Recognition of a FeoA-like domain by a minibinder

An arginine projects from a helix of the target, the ferrous iron transporter FeoA-like domain-containing protein from Myxococcia, offering both a positive charge and a long hydrocarbon stem. Beside it lie leucines and a β-strand. All structures and changes in binding were computed, and none was checked by measurement.

Target sequence: MTSPQPASAPPSPPPMPQPETLDRIPRGGLVRVLDIEGSVGGDPIARRLGDLGIREGVAIEVIRRAPLGDPTVFELHGYQLCLRRSESARVRVAIDRAKPART

Starting binder, 81 residues: GPVEYDEDGNASVAISEKNLEKLMEKLPENVHDLIYKKKKGTGYVILKNGKKIRLRVFKDPSKEKPVSWEELLEVIKKLAQ

Folding the sequences together gives this model.
């Protein structure tokens, strides 16, 4: 018949380990992509990032930042990709807990 | 030569490692994306209008003289028009 709705808002999304974006990850950081801001709404920048291979579950390493702090070089899929902060700030990430910065 | 154009209006440019690093430190305004495949020694600049520049990153100057930084910027500007 009808599926019952949960008594309150559904438990979703699961708590993110940290609500960080790719632009904030220091050099040497290893992260996994959670989503890209604007991808649901068809934002051209978000679509471009997906075309470059940035998708949910993809591992990204921060290789280096330019001396002025922008752009930043990332590594994914066996190649390096140079992104401006306006682009990398759209990529929401989870820090790889296998190598936490403070352990 | 060090700058070659194909029938689609895309370019292939011989550049030094030094000038690749300069690109990575400050992307020129007309550049949308910069991709580098280190093992192959090739890179790709994708301009905001969709045109591409294949970067042939030279370590061996005996084969082909890389363009200067200024020449690289001129190619980018020309293709971005």
């Amino acid at each position: 018949m009808t599926s019952p709705q949960p008594a309150s808002a559904p438990p979703s999304p699961p708590p993110m380990p940290q609500p960080e974006t790719l632009d904030r990850i220091p050099r040497g950081g290893l992260v996994r992509v959670l989503d890209i801001e604007g991808s649901v709404g068809g934002d051209p920048i978000a679509r471009r990032l997906g075309d470059l291979g940035i998708r949910e579950g993809v591992a990204i390493e921060v290789i280096r930042r330019a001396p002025l702090g922008d752009p930043t070089v990332f590594e994914l899929h066996g190649y390096q990709l140079c992104l401006r902060r306006s682009e990398s700030a759209r990529v929401r990430v989870a820090i790889d807990r296998a190598k936490p910065a403070r352990t | 030569g060090p700058v070659e154009y194909d029938e689609d209006g895309n370019a292939s440019v011989a550049i030094s490692e030094k000038n690749l690093e300069k690109l990575m430190e400050k992307l020129p305004e007309n550049v949308h994306d910069l991709i580098y495949k280190k093992k192959k020694g090739t890179g790709y600049v994708i301009l905001k209008n969709g045109k591409k520049i294949r970067l042939r990153v030279f370590k061996d100057p005996s084969k082909e003289k890389p363009v200067s930084w200024e020449e690289l910027l001129e190619v980018i500007k020309k293709l971005a028009q």

The binder's third strand paired with the target's strand, Leu34 making backbone hydrogen bonds to Cys82 and Tyr36 to Gln80. Binder His32 and Asp33 met the arginine, Arg48, while a binder loop hydrogen-bonded to target Arg84. Each round mutated the reference, the best binder so far.

The first round examined M24N with L34V, and predicted binding was greatly diminished. Binder Met24, in the first helix, had rested on target Val73, and Leu34 on target Cys82. The variant could not be placed reliably, perhaps because both nonpolar contacts were shortened together.

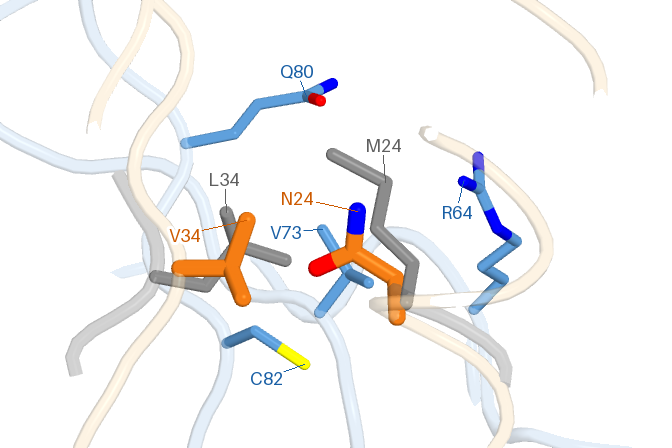
M24N and L34V overlaid on the earlier pose near target Val73 and Cys82, with old side chains gray, new ones orange and target residues blue. Here and below, any dashes link polar atoms that lie close in one sampled model; the text follows the consensus of the predictions, so the two can differ.

Once I46K was made, the binder was predicted to grip about as tightly as the reference. Neither side chain at this fourth-strand position touched the target steadily, and the mutation was dropped.

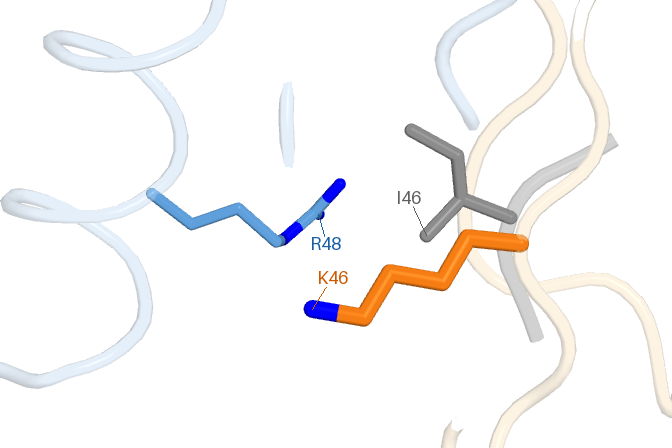
I46K with target Arg48.

H32F with L47M sent predicted binding up, and the pair entered the reference. Binder Phe32 gave up the histidine's hydrogen bond to target Arg48 but still lay against it, and its backbone bonded to target Arg84. An aromatic face suits an arginine, which may explain the gain. Position 47 made no steady contact before or after, though its share could not be separated.

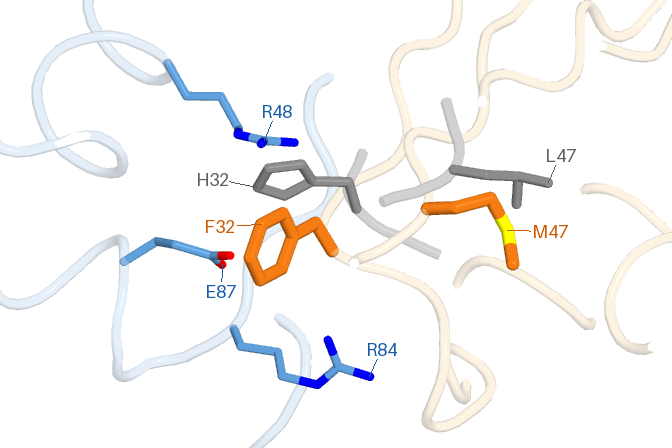
H32F and L47M with target Arg48, Arg84 and Glu87.

The E25K and L34A variant was expected to bind far less tightly, and no dependable complex emerged. Binder Glu25 had only grazed the target loop around Pro67, so removing most of the Leu34 side chain from the paired strand seemed the likelier cause.

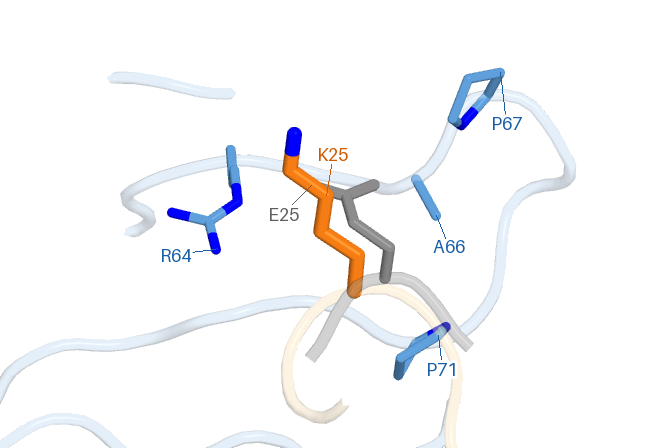
E25K overlaid on the earlier pose near target Arg64, Ala66, Pro67 and Pro71.

With D33H, engagement likely remained steady, and the reference stood. Binder Asp33 had formed a salt bridge to target Arg48 but also sat near the like charge of target Glu87. Histidine lost both and lay against target Leu52, Leu81 and Leu83. The salt bridge therefore appeared replaceable.

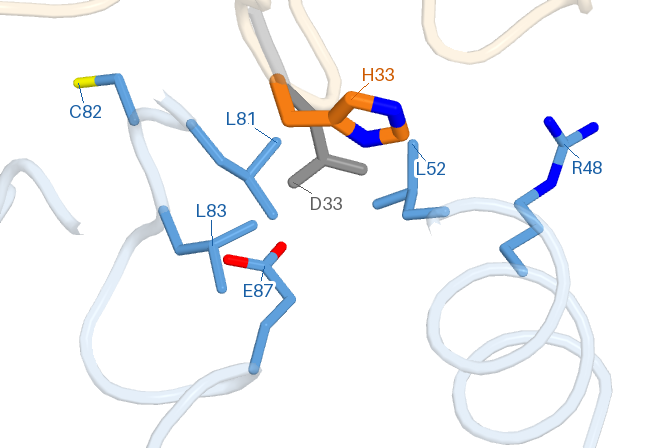
D33H among target Arg48, Leu52, Leu81, Leu83 and Glu87.

K26Q and L27V were examined next, and modelled binding fell sharply, leaving no trustworthy placement. In the binder's loop, Lys26 had merely brushed target Pro71, whereas Leu27 had lain against Pro71, Cys82 and Arg84. Valine may have been too short to span them.

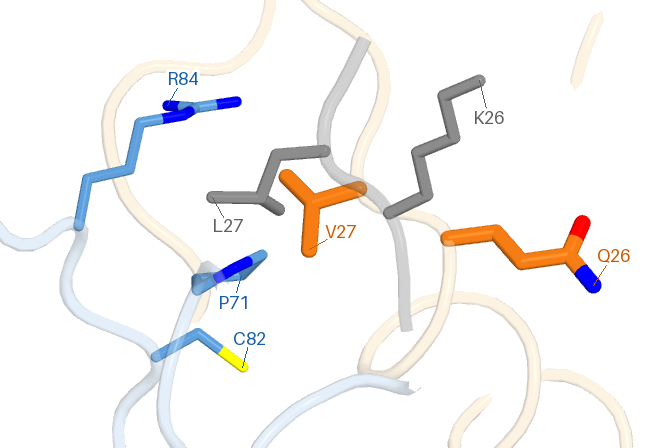
K26Q and L27V with target Pro71, Cys82 and Arg84.

Once L34I and E74R were made, the predicted grip tightened, and both were kept. Binder Ile34 retained the backbone pairing with target Cys82 but lost the side-chain contact, while position 74, in the second helix, stayed off the interface. The contacts did not explain the gain, although isoleucine's preference for strands may have helped.

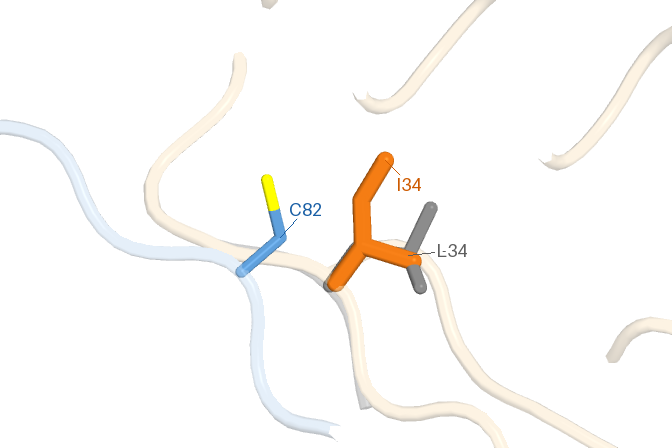
L34I beside target Cys82.

I76L brought predicted binding down and was discarded. Neither residue, in the binder's second helix, held a contact with the target, so any effect was presumably indirect.

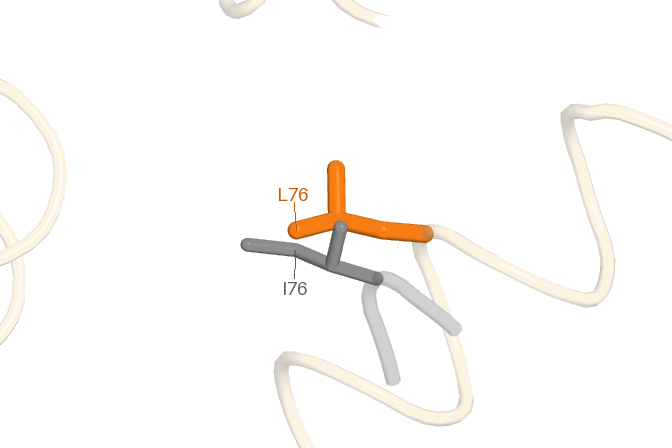
I76L, with no target residue near enough to be drawn.

The M24R and L27F variant was expected to bind much more weakly, and its position on the target was uncertain. Binder Met24 and Leu27 had both touched target Cys82. A charge at that nonpolar contact, a rigid ring in the loop, or both may have been hard to accommodate.

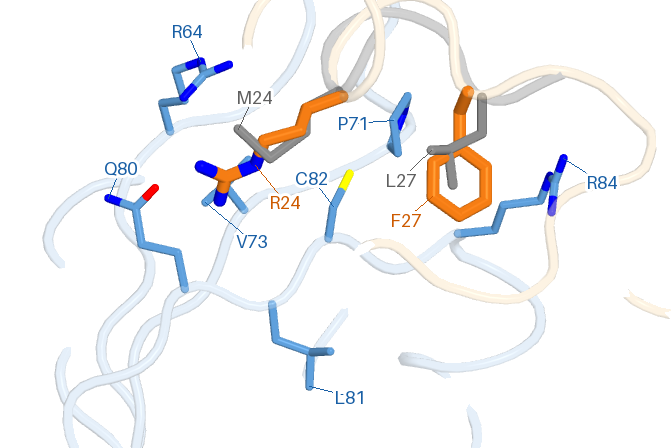
M24R and L27F overlaid on the earlier pose near target Pro71, Val73, Cys82 and Arg84.

With L27M alone, engagement likely intensified, and this became the reference. Binder Met27 stayed against target Pro71 and Arg84 and kept the backbone hydrogen bond to Arg84, though contact with Cys82 lapsed in this model. No contact was added, but an unbranched, flexible chain may have fitted more comfortably.

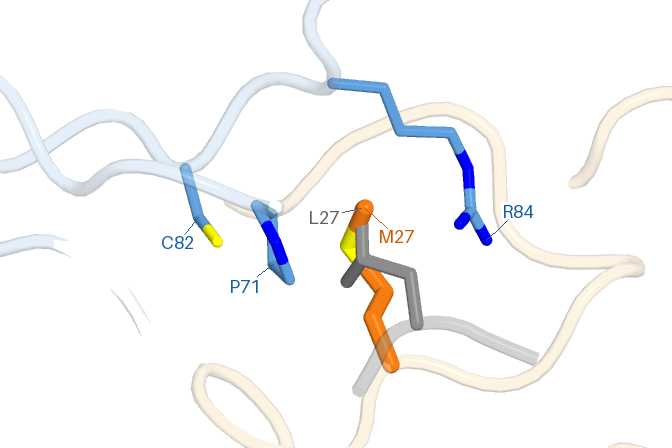
L27M with target Pro71, Cys82 and Arg84.

When E21H and F32K were examined, computed binding was greatly diminished. Binder His21 lost the glutamate's salt bridge to target Arg64. Binder Phe32 had covered target Ile45, Arg48 and Glu87, but lysine kept only Arg48, setting one positive charge beside another. Either change could have been costly.

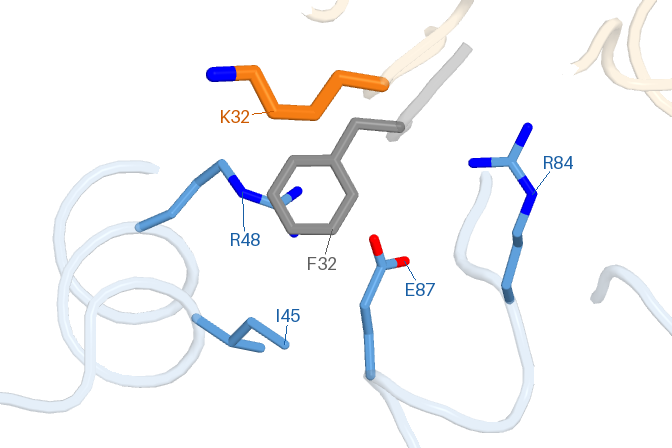
F32K with target Ile45, Arg48, Arg84 and Glu87.

Once P28Y and F32Y were made, the binder was predicted to hold far more loosely. Its Tyr28 preserved the backbone bond to target Arg84, while Tyr32 hydrogen-bonded to target Arg48 but left Ile45 and Glu87. New contacts from the binder's first helix did not compensate. The hydroxyl may have displaced the ring, or the loop may have needed proline's stiffness.

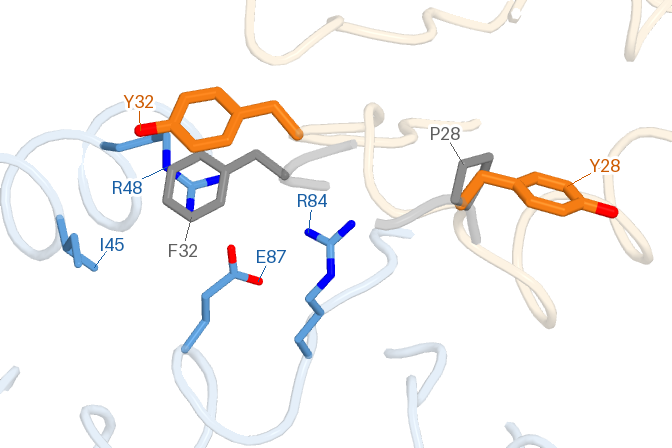
P28Y and F32Y with target Ile45, Arg48, Arg84 and Glu87.

K22R with D33A sent predicted binding sharply up, and both were carried forward. Binder position 22 made no steady contact either way. Asp33 had rested on target Leu83, and alanine only skimmed the surrounding leucines. However, binder Phe32 now reached target Leu49 and Leu52, and the backbone of binder Met47 bonded to target Arg48, although binder Ile35 left Leu52. A small, uncharged residue plausibly let the neighbouring ring settle deeper.

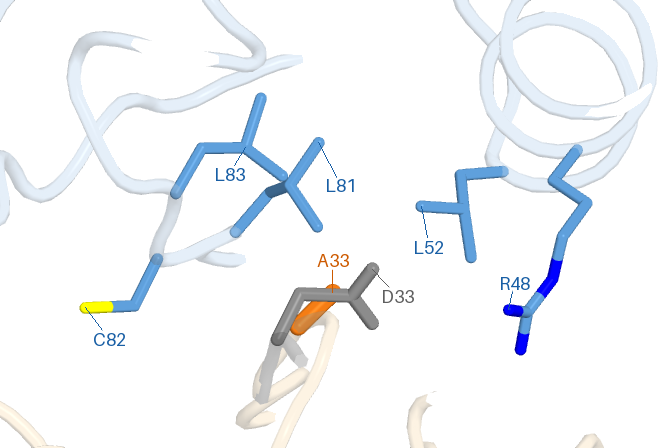
D33A among target Arg48, Leu52, Leu81, Cys82 and Leu83.

The M24S and A33I variant was expected to bind far less tightly. Binder Ser24 kept target Cys82 but lost Val73. Ile33 pressed against target Leu52 and Leu83, while the recent gains of binder Phe32 and Met47 vanished. This fitted the idea that bulk at position 33 obstructed the ring, though the serine may also have contributed.

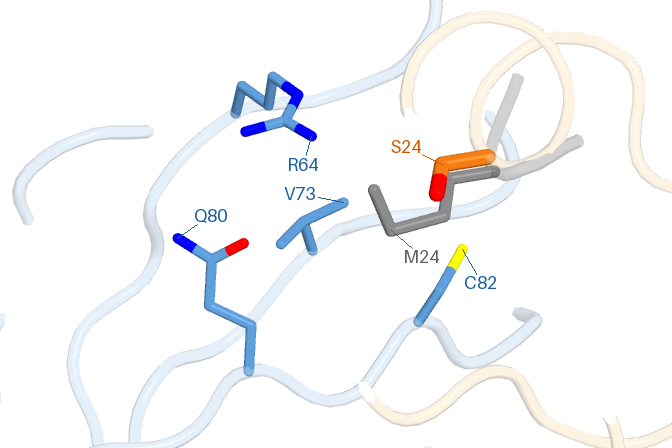
M24S with target Arg64, Val73, Gln80 and Cys82.

With E25A and F32H, engagement likely faded. Binder Ala25 no longer rested on target Pro67, and His32 retained Glu87 but lost Ile45, Arg48, Leu49 and Leu52. The backbones of binder Met47 and Lys48 also released target Arg48. The smaller, more polar ring seemed the likelier culprit.

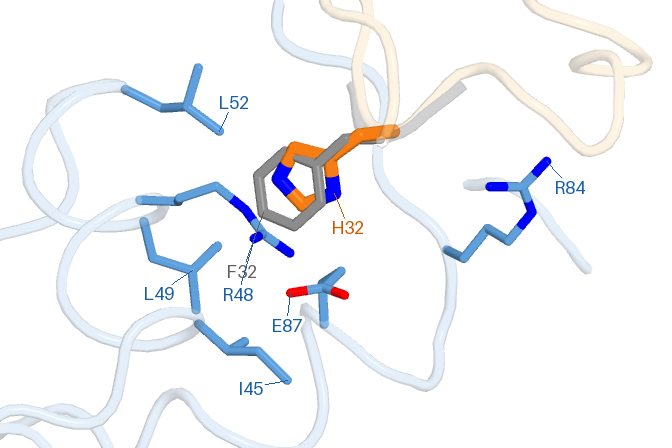
F32H with target Ile45, Arg48, Leu49, Leu52, Arg84 and Glu87.

Here E25K with K48N was examined, and predicted binding was essentially unaffected, so neither was kept. Binder Lys25 only grazed the target loop where glutamate had met Pro67. Binder Asn48 kept the backbone bond to target Arg48 and removed a like charge near target Arg84. The tolerance of E25K here supported suspicion of L34A in the earlier pairing.

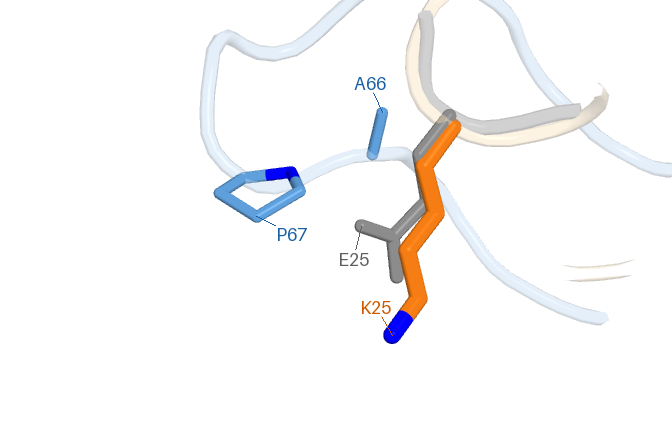
E25K with target Ala66 and Pro67.

The best design carried K22R, L27M, H32F, D33A, L34I, L47M and E74R. It was predicted to bind far better than the start, with a confidently modelled interface.

Final binder: GPVEYDEDGNASVAISEKNLERLMEKMPENVFAIIYKKKKGTGYVIMKNGKKIRLRVFKDPSKEKPVSWEELLRVIKKLAQ

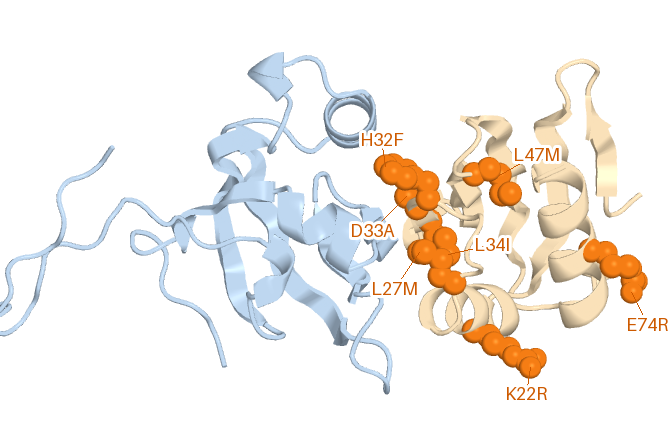
The final complex, with the target pale blue, the binder pale orange and side chains differing from the start as orange spheres.

The predictions favored a binder that paired its backbone at positions 34 and 36 with target Cys82 and Gln80, with Ile35 against target Tyr79 and loop backbone bonds to target Arg84. Binder position 32 was best served by phenylalanine, covering target Arg48 and the nonpolar helix face beside it, with a small, uncharged neighbour at 33. Methionine suited position 27, against target Pro71 and Arg84, and position 24, against target Val73 and Cys82, while isoleucine suited 34.

The predictions disfavored polar or charged residues at binder positions 24 and 32, valine or phenylalanine at 27, isoleucine at 33, and valine or alanine at 34, although these warnings came from paired mutations. Overall, they favored close nonpolar fit and backbone hydrogen bonds over side-chain polar bonds to target Arg48.